# Substitutions in an antibody Fv modelled against pyrroloquinoline quinone biosynthesis protein D

Target, *Micromonospora* pyrroloquinoline quinone biosynthesis protein D (possibly one domain of it): MTPDTVPSLKLDTRWRSFRGKVFIARGDQAFELSEVAAFVYKRIDGNRSIRQIGEELAGEYDIPVDEAVSDIVELLTDLASAGVIDVKSA

Starting Fv: VH: EVQLVESGGGLVQPGGSLRLSCAASGFTISDYDIHWVRQAPGKGLEWVASIYQSDGSTSYADSVKGRFTISADTSKNTAYLQMNSLRAEDTAVYYCAREQSATGYIDEFYNGFAYWGQGTLVTVSS VL: DIQMTQSPSSLSASVGDRVTITCRASQSIDYELAWYQQKPGKAPKLLIYSATKLESGVPSRFSGSRSGTDFTLTISSLQPEDFATYYCQQSYGDSTFGQGTKVEIK

This is the structural model for those sequences.
Amino acid sequence: MTPDTVPSLKLDTRWRSFRGKVFIARGDQAFELSEVAAFVYKRIDGNRSIRQIGEELAGEYDIPVDEAVSDIVELLTDLASAGVIDVKSA
Amino acid sequence: EVQLVESGGGLVQPGGSLRLSCAASGFTISDYDIHWVRQAPGKGLEWVASIYQSDGSTSYADSVKGRFTISADTSKNTAYLQMNSLRAEDTAVYYCAREQSATGYIDEFYNGFAYWGQGTLVTVSS
Amino acid sequence: DIQMTQSPSSLSASVGDRVTITCRASQSIDYELAWYQQKPGKAPKLLIYSATKLESGVPSRFSGSRSGTDFTLTISSLQPEDFATYYCQQSYGDSTFGQGTKVEIK
């Protein structure tokens, strides 16, 4: 998984946003994403790369782009392992 | 084809009860969040209640909390709004509505109610 | 509760005019804002979702934008069928609507 990776949501995943959090249901699993993780999740559209999402995150939270990209890679690794998103090899 | 059809409106006295139905066709109601929105005569839109299918939770506007209950019956593909302790200010056209997203196709950042019923009128007067 | 302050409450315009309607949220709501058109006796019709995205079948003269907590619906060239009432709606928390803007013929 690299900054050029383009993530997408899994088809059988349902979610809603509420007060900056995202609540995800997939099968019998449930996940709650905090505000920052939810910001990233809402930008997973099959078109934006991790770098592009990182630039948006960095701008919104006034943090370095390198740090934002690193945080996104860590988050998306966890979500992919939980079967919530699809990532293609970069 | 996606359709929502409200029914059960009518004239009721203050303090009375009424149950509204929202019959869904073209989709499975348990796959989507369902919302009730009302509009008093000559007034704007007011959100009333929602049922969220991800966890079965419900939410209510402060104006109806404790008096109204939203529910859904998957076997009948129908949502309900049970209205108790009705007041004159509850007089409105009541709409049910659903979000745009079809299961499995569009799941980026959709908000907004793409599908609405025709509405059912509730009149609360003595 | 998240309040949506919509302005103006009404406006008069001529066919061909550029019309703008604004909503301000009482707190950050990200892009969780929708715009609706409603004609008398009809259910609302979704125009714009996610603050900036055009709903299928809606004419391209409609557009939405966000600047912080300020959201704008623009009709680039008003048509006869656009005389209606417009509402914004936030869905960041429990949903709330703006008060509405009635667009009337001048």

The site spans a target strand (R14 to F18), the following loop (R19, G20) and a helix bearing K42 and R43. Initially, heavy D31 forms a salt bridge with target R14, heavy Y52 rests against R16, and heavy F109 against K42. Light D30 pairs with K42 and R43, light E32 engages S17 and K42, light Y92 lies along R19 and G20, and light D94 touches F18.

All structures are predictions, and every statement about binding derives from computed assessments of their interfaces, not from measurement. Numbering is sequential along each chain. Antibody residues are marked heavy or light, and unmarked residues belong to the target. Each trial modifies, and is compared with, the incumbent, the best design up to that point.

## Trial 1

Heavy G104W/E108Y ranks worse than the starting design. In CDR-H3, heavy G104 only grazes target L11, and heavy E108 grazes K42 and D45. The variant has no reliable binding mode. Bulky aromatic side chains may crowd the loop or alter its shape, but their effects cannot be separated.

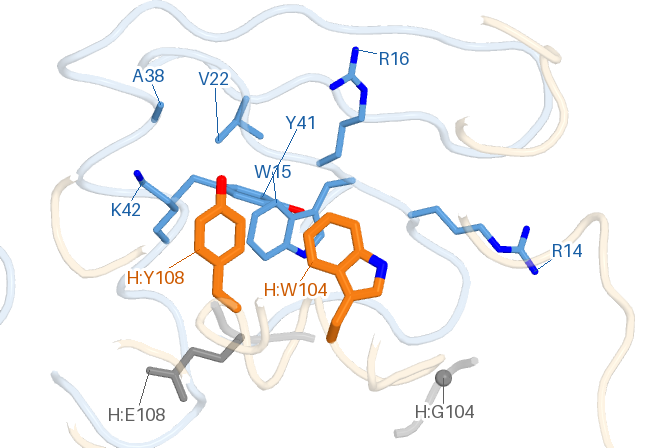
Heavy E108Y/G104W overlaid on the earlier pose near target W15, Y41 and K42, with old side chains gray, new ones orange and target residues blue. Here and below, any dashes link polar atoms that lie close in one sampled model; only those that persist from model to model count as bonds in the text.

## Trial 2

Heavy D107N with light G93D is expected to enhance affinity, and becomes the incumbent. Heavy 107, previously without a stable contact, now rests on target S8 and makes a main-chain hydrogen bond with L9. Light D93 forms a salt bridge with R19, which glycine only brushed, so charge complementarity plausibly contributes.

Elsewhere, heavy S59 hydrogen-bonds to R16, light K53 pairs with D45 while approaching the like-charged R48, and light D94 loses its packing against F18.

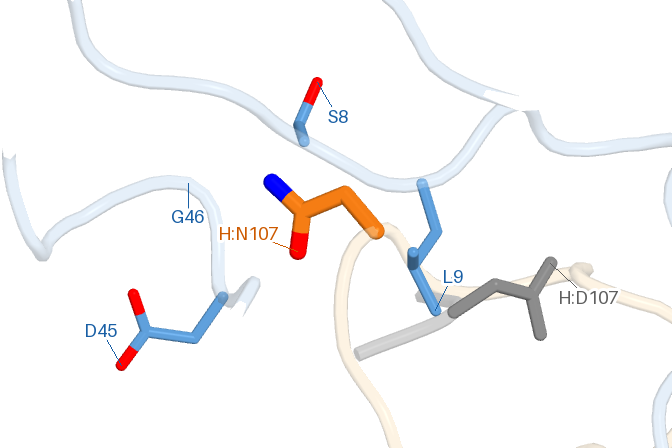
Heavy D107N near target S8, L9 and D45, with the old binder overlaid on the new pose.

## Trial 3

Predicted affinity is much lower with heavy S54D/N107H/Y110F and light Y92K. No dependable pose emerges. In the incumbent, heavy S54 touches target R14 and W15, heavy N107 meets S8 and L9, and heavy Y110 skims W15. Light Y92 both packs against and hydrogen-bonds to R19 and G20, so a lysine there, beside an arginine, is one plausible liability.

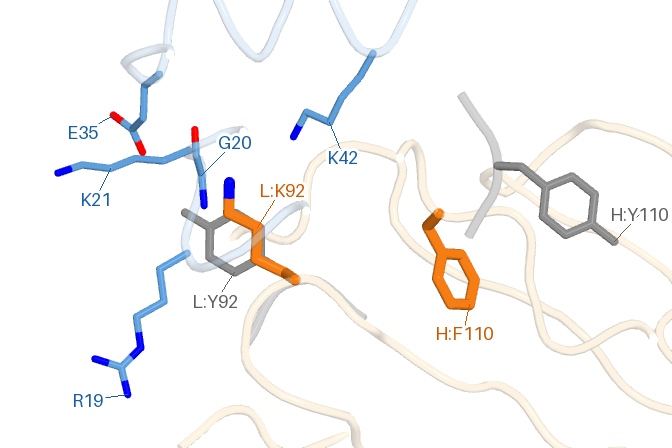
Light Y92K and heavy Y110F overlaid on the earlier pose, with target R19, G20 and K42.

## Trial 4

Heavy A102S/N107G/E108D with light D30G ranks far worse. Its placement on the target is uncertain. Glycine removes the light-chain carboxylate that paired with target K42 and R43, a likely cost. The variant also removes the heavy 107 side chain beside S8 and shortens heavy E108 beside D45, whereas heavy A102 has no persistent contact to lose.

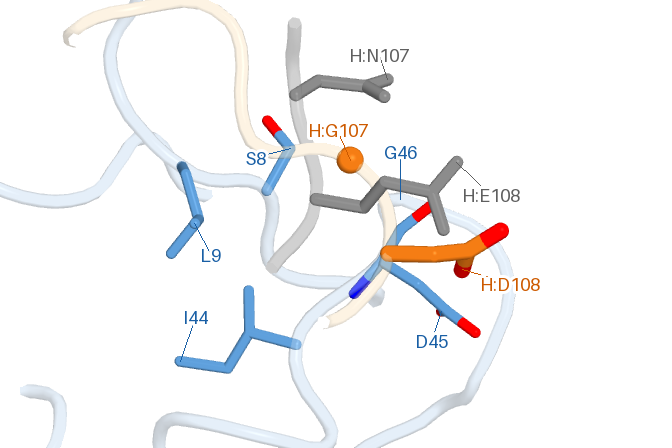
Heavy N107G/E108D overlaid on the earlier pose, with target S8, L9 and D45.

## Trial 5

A large reduction in affinity is expected from heavy N107Y/F109L with light S91Y/D93E. The complex cannot be modelled reliably. Heavy F109 normally sits among target W15, S17, Y41 and K42, with a main-chain hydrogen bond to I44, and leucine may fill this space poorly. New tyrosines near S8 and S17 could also cause crowding. Light E93 retains the charge that paired with R19.

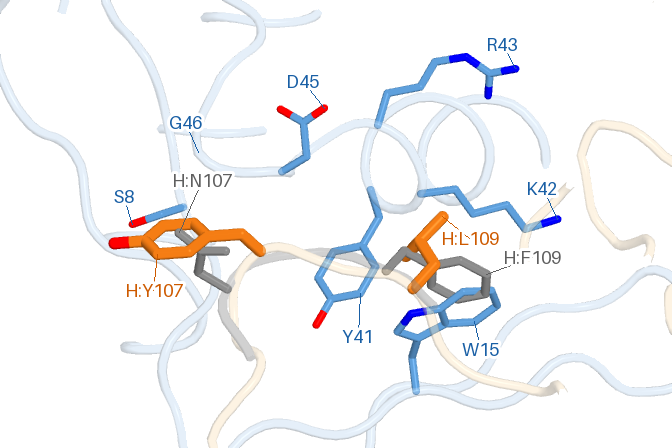
Heavy F109L/N107Y with target S8, W15, Y41 and K42.

## Trial 6

With heavy T103S/G104I, predicted affinity is lower. Both original residues graze target L11. Heavy S103 instead brushes T13 to W15, and heavy I104 finds no lasting partner. Further along, heavy N107 loses its hydrogen bond to L9, heavy E108 its packing on D45, and heavy F109 its contact with S17, suggesting that CDR-H3 has shifted.

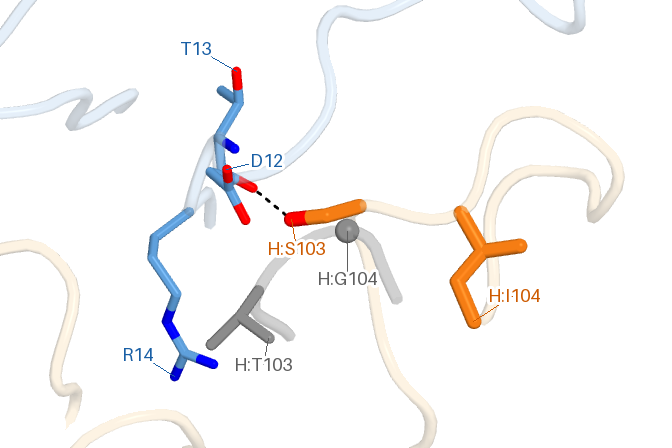
Heavy T103S/G104I near target D12, T13 and R14, with the old binder overlaid on the new pose.

## Trial 7

Heavy Q100N with light Y31I ranks far better, and both substitutions are carried forward. Light 31 exchanges tyrosine packing on target R43 for isoleucine packing on K42. Light D30 now also lies against K42, and framework residue light R66 gains a salt bridge with E60. The smaller side chain may let CDR-L1 settle against the helix. Heavy 100 has no stable target contact in either form, although an indirect contribution remains possible.

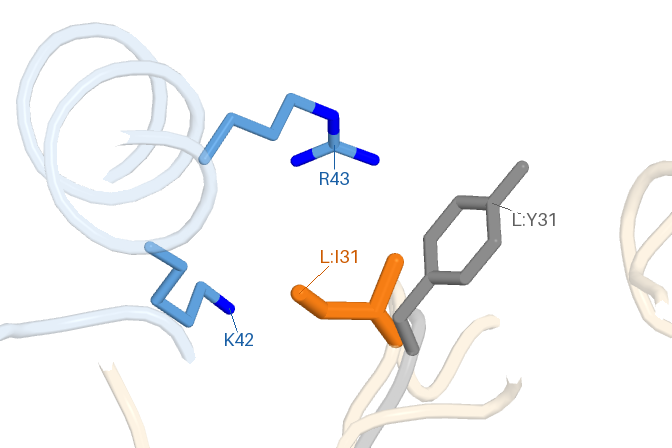
Light Y31I with target K42 and R43.

## Trial 8

Heavy Y52K/N107D with light E32R/K53Y is expected to reduce affinity greatly. No trustworthy pose is found. Light E32R reverses a charge that paired with target K42, at a position that also hydrogen-bonded to S17. Light K53Y removes the positive partner of D45, and heavy Y52K introduces positive charge where tyrosine met R16. Electrostatic mismatch is a reasonable, if unproven, explanation.

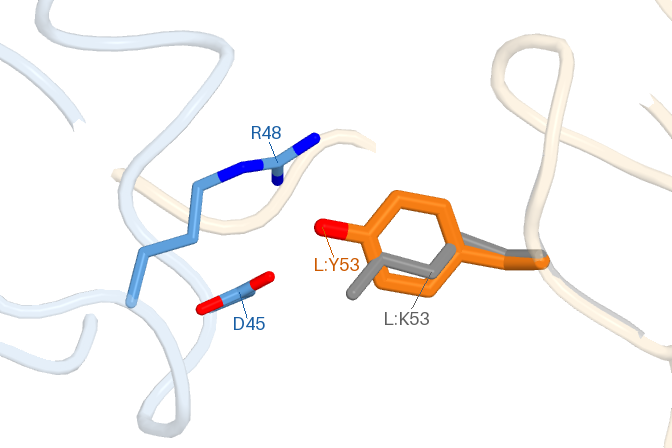
Light K53Y overlaid on the earlier pose, with target D45 and R48.

## Trial 9

Predicted affinity falls sharply with heavy Y52R and light Y92L/D93A/D94Q. Heavy R52 still contacts target R16 but brings like charges together. Light L92 keeps only the packing on G20, losing the hydrogen bonds to that loop. Light A93 touches R19 without a salt bridge, and light Q94 loses a marginal contact with F18.

Packing of heavy F109 on S17 and of light K53 on D45 also disappears. The remaining nonpolar contacts appear not to compensate for the polar ones lost.

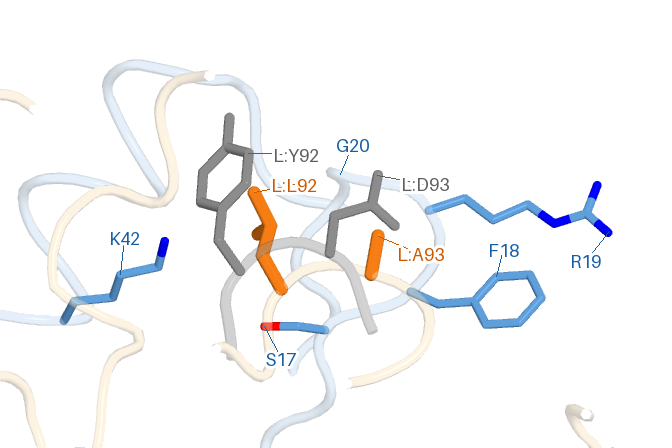
Light Y92L/D93A with target F18, R19 and G20.

## Trial 10

The combination of heavy T103S/N107D/E108P and light E32M ranks far worse. Its binding mode is unresolved. Methionine cannot reproduce the salt bridge from light E32 to target K42 and is a poor hydrogen-bond partner for S17. Proline at heavy 108, beside D45, may additionally distort the backbone next to heavy F109.

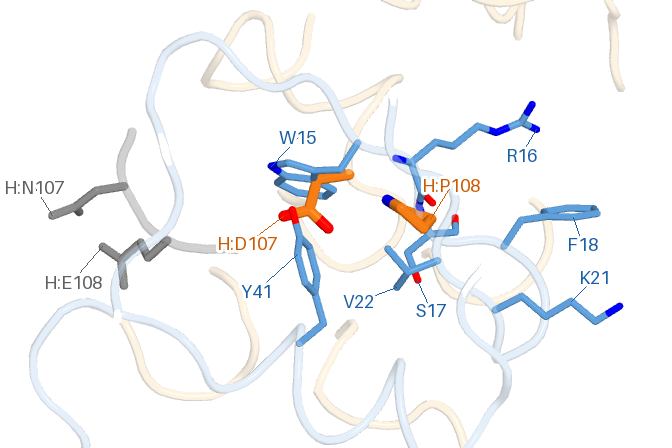
Heavy E108P/N107D overlaid on the earlier pose, with target W15, S17 and Y41.

## Trial 11

Heavy E108G with light D30L gives much lower predicted affinity. The model offers no reliable complex. Leucine cannot pair with target K42 and R43 as light D30 does. Glycine removes the like-charge proximity of heavy E108 and D45, but also their packing, and may loosen CDR-H3. Either substitution could be responsible.

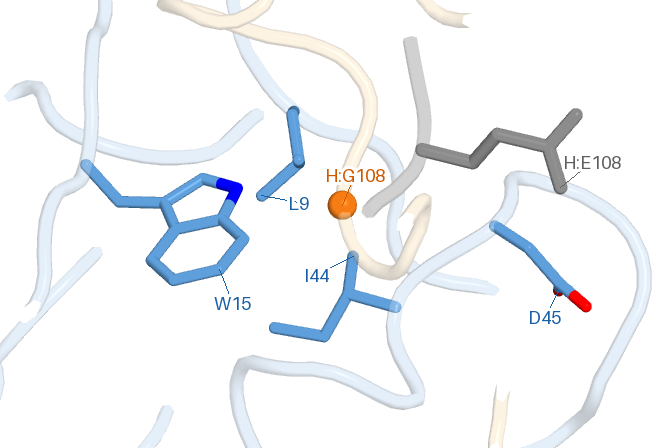
Heavy E108G with target W15, I44 and D45.

## Trial 12

Heavy Y52D with light D30E ranks far worse. Heavy D52 keeps the packing on target R16 and gains a salt bridge. Light E30 still pairs with R43, but loses K42, touches F39 and approaches the negatively charged E60. This suggests that length matters alongside charge at light 30, although a cost from heavy D52 is not excluded.

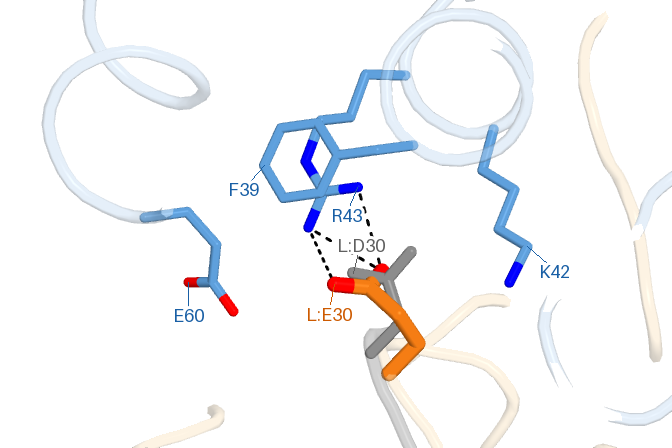
Light D30E with target F39, K42, R43 and E60.

## Trial 13

Predicted affinity is essentially unchanged by heavy Y52G with light D93E, and the incumbent stays. Light E93 preserves the salt bridge to target R19 and adds packing on F18. Heavy G52 gives up R16, while heavy Q53 and S101 gain hydrogen bonds to the W15 backbone and heavy A102 meets R14. These gains may offset the missing ring, which is dispensable in this combination.

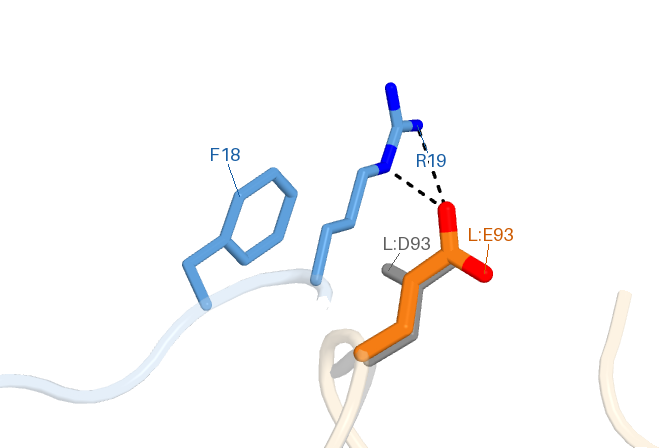
Light D93E with target F18 and R19.

## Trial 14

Heavy D31N/N107D ranks about level with the incumbent and is not retained. Heavy N31 hydrogen-bonds to target R14, which the aspartate now only grazes. Heavy D107 keeps the packing on S8 and the main-chain bond to L9. That bond therefore does not require asparagine, and heavy N107D alone is unlikely to explain trials 8 and 10.

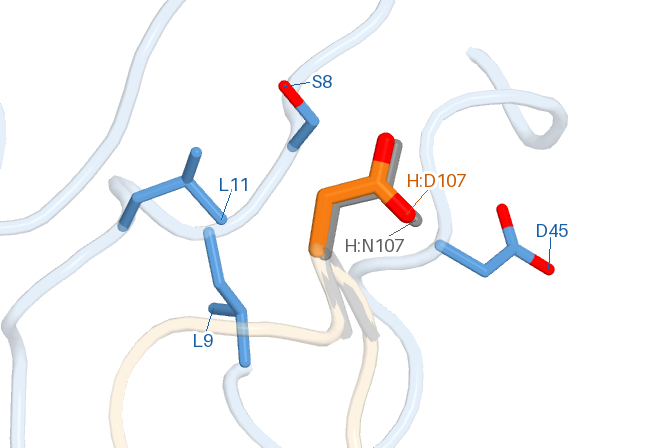
Heavy N107D with target S8, L9 and D45.

## Trial 15

Heavy Y105V/N107D with light I31L/E32Y is expected to reduce affinity substantially. No pose can be assigned with confidence. Heavy Y105 only skims target L11 and R14, whereas light I31 and E32 both lie against K42. Every replacement of light E32 tried has accompanied a large decline, which points to its salt bridge and S17 hydrogen bond without isolating them.

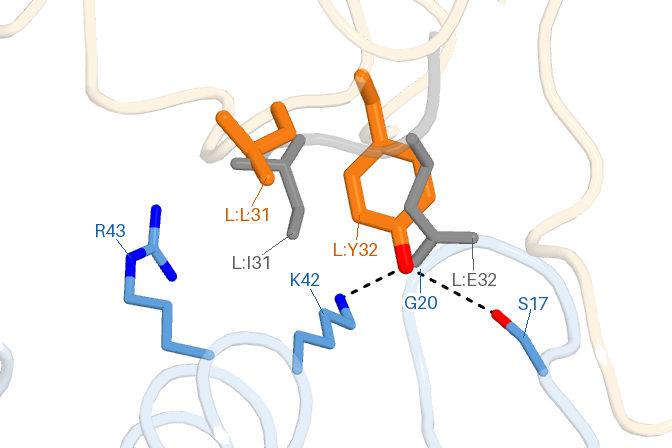
Light E32Y/I31L with target S17, K42 and R43.

## Trial 16

Predicted affinity is higher with heavy S54D/G104D/N107D/A114L, which becomes the incumbent. Heavy D54 turns a glancing contact with target R16 into packing and a salt bridge, the most visible explanation. Its presence in trial 3 suggests that the decline there arose from the accompanying substitutions. Heavy D107 maintains the S8 and L9 contacts. Heavy 104 and 114 have no stable target contact before or after, so their contribution is unknown.

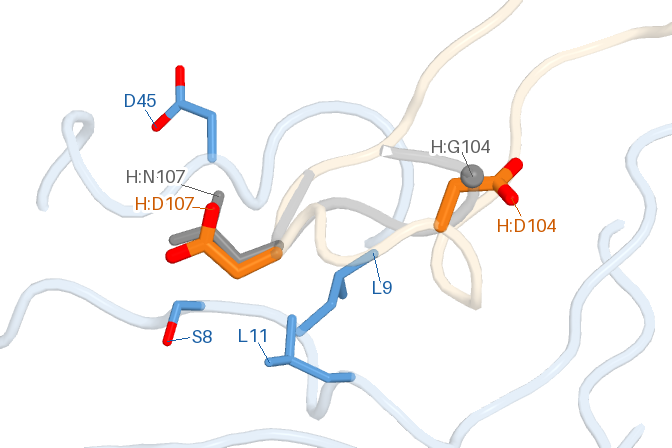
Heavy N107D/G104D with target S8, L9 and L11.

## Trial 17

Heavy A102L/T103Y with light D30P/Y92R ranks far worse. The variant lacks a credible pose. Proline removes the light D30 salt bridges to target K42 and R43, and arginine puts positive charge where light Y92 met R19 and G20. The heavy substitutions add bulk at positions that only brushed L11, T13 and W15. Any of these could contribute.

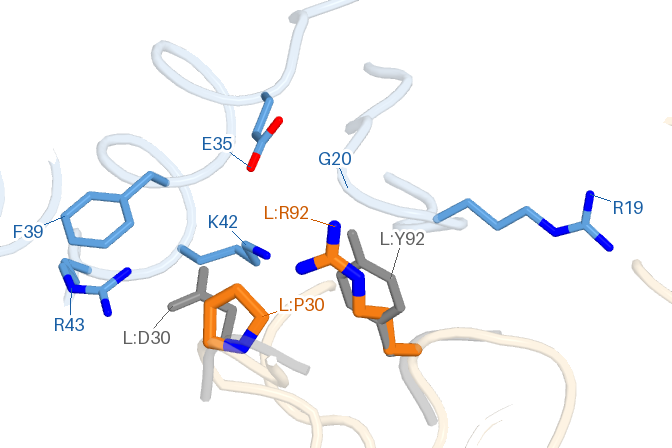
Light Y92R/D30P overlaid on the earlier pose, with target R19, G20, K42 and R43.

## Final design and preferences of the site

The best design overall comes from trial 16: VH: EVQLVESGGGLVQPGGSLRLSCAASGFTISDYDIHWVRQAPGKGLEWVASIYQDDGSTSYADSVKGRFTISADTSKNTAYLQMNSLRAEDTAVYYCARENSATDYIDEFYNGFLYWGQGTLVTVSS VL: DIQMTQSPSSLSASVGDRVTITCRASQSIDIELAWYQQKPGKAPKLLIYSATKLESGVPSRFSGSRSGTDFTLTISSLQPEDFATYYCQQSYDDSTFGQGTKVEIK

It ranks far better than the start, and its interface is predicted with confidence. It carries heavy S54D/Q100N/G104D/A114L and light Y31I/G93D, with heavy 107 restored to aspartate.

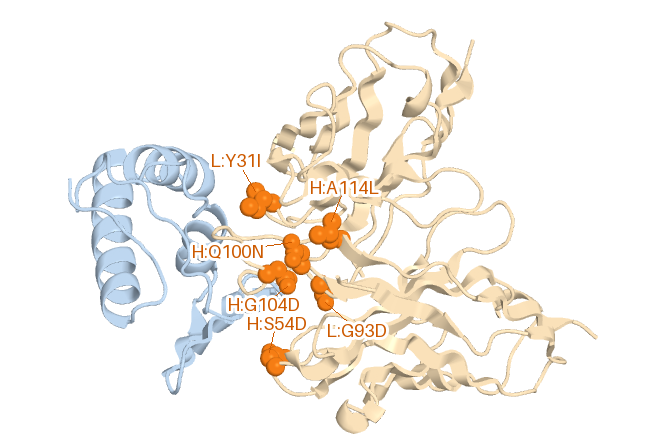
The final complex, with the target pale blue, the binder pale orange and side chains that differ from the start as orange spheres.

The predictions favor carboxylates facing the target's basic residues: light D30 at K42 and R43, light E32 at K42 and S17, aspartate or glutamate at light 93 for R19, and heavy D54 and D55 at R16. Light K53 and R66 supply the opposite charge for D45 and E60.

The favored packing comes from light I31 on K42, light Y92 along R19 and G20, heavy F109 against W15, S17 and K42, and heavy S101 and Y110 on W15. Heavy 107 accepts asparagine or aspartate while its backbone bonds to L9.

Because substitutions were always combined, individual effects remain inferences. The predictions nevertheless argue against replacing light D30 (even with glutamate), light E32, light Y92 or heavy E108, despite the last sitting near D45. They also disfavor new positive charge beside R16, R19 or K42, and bulky hydrophobic side chains at heavy 102 to 104.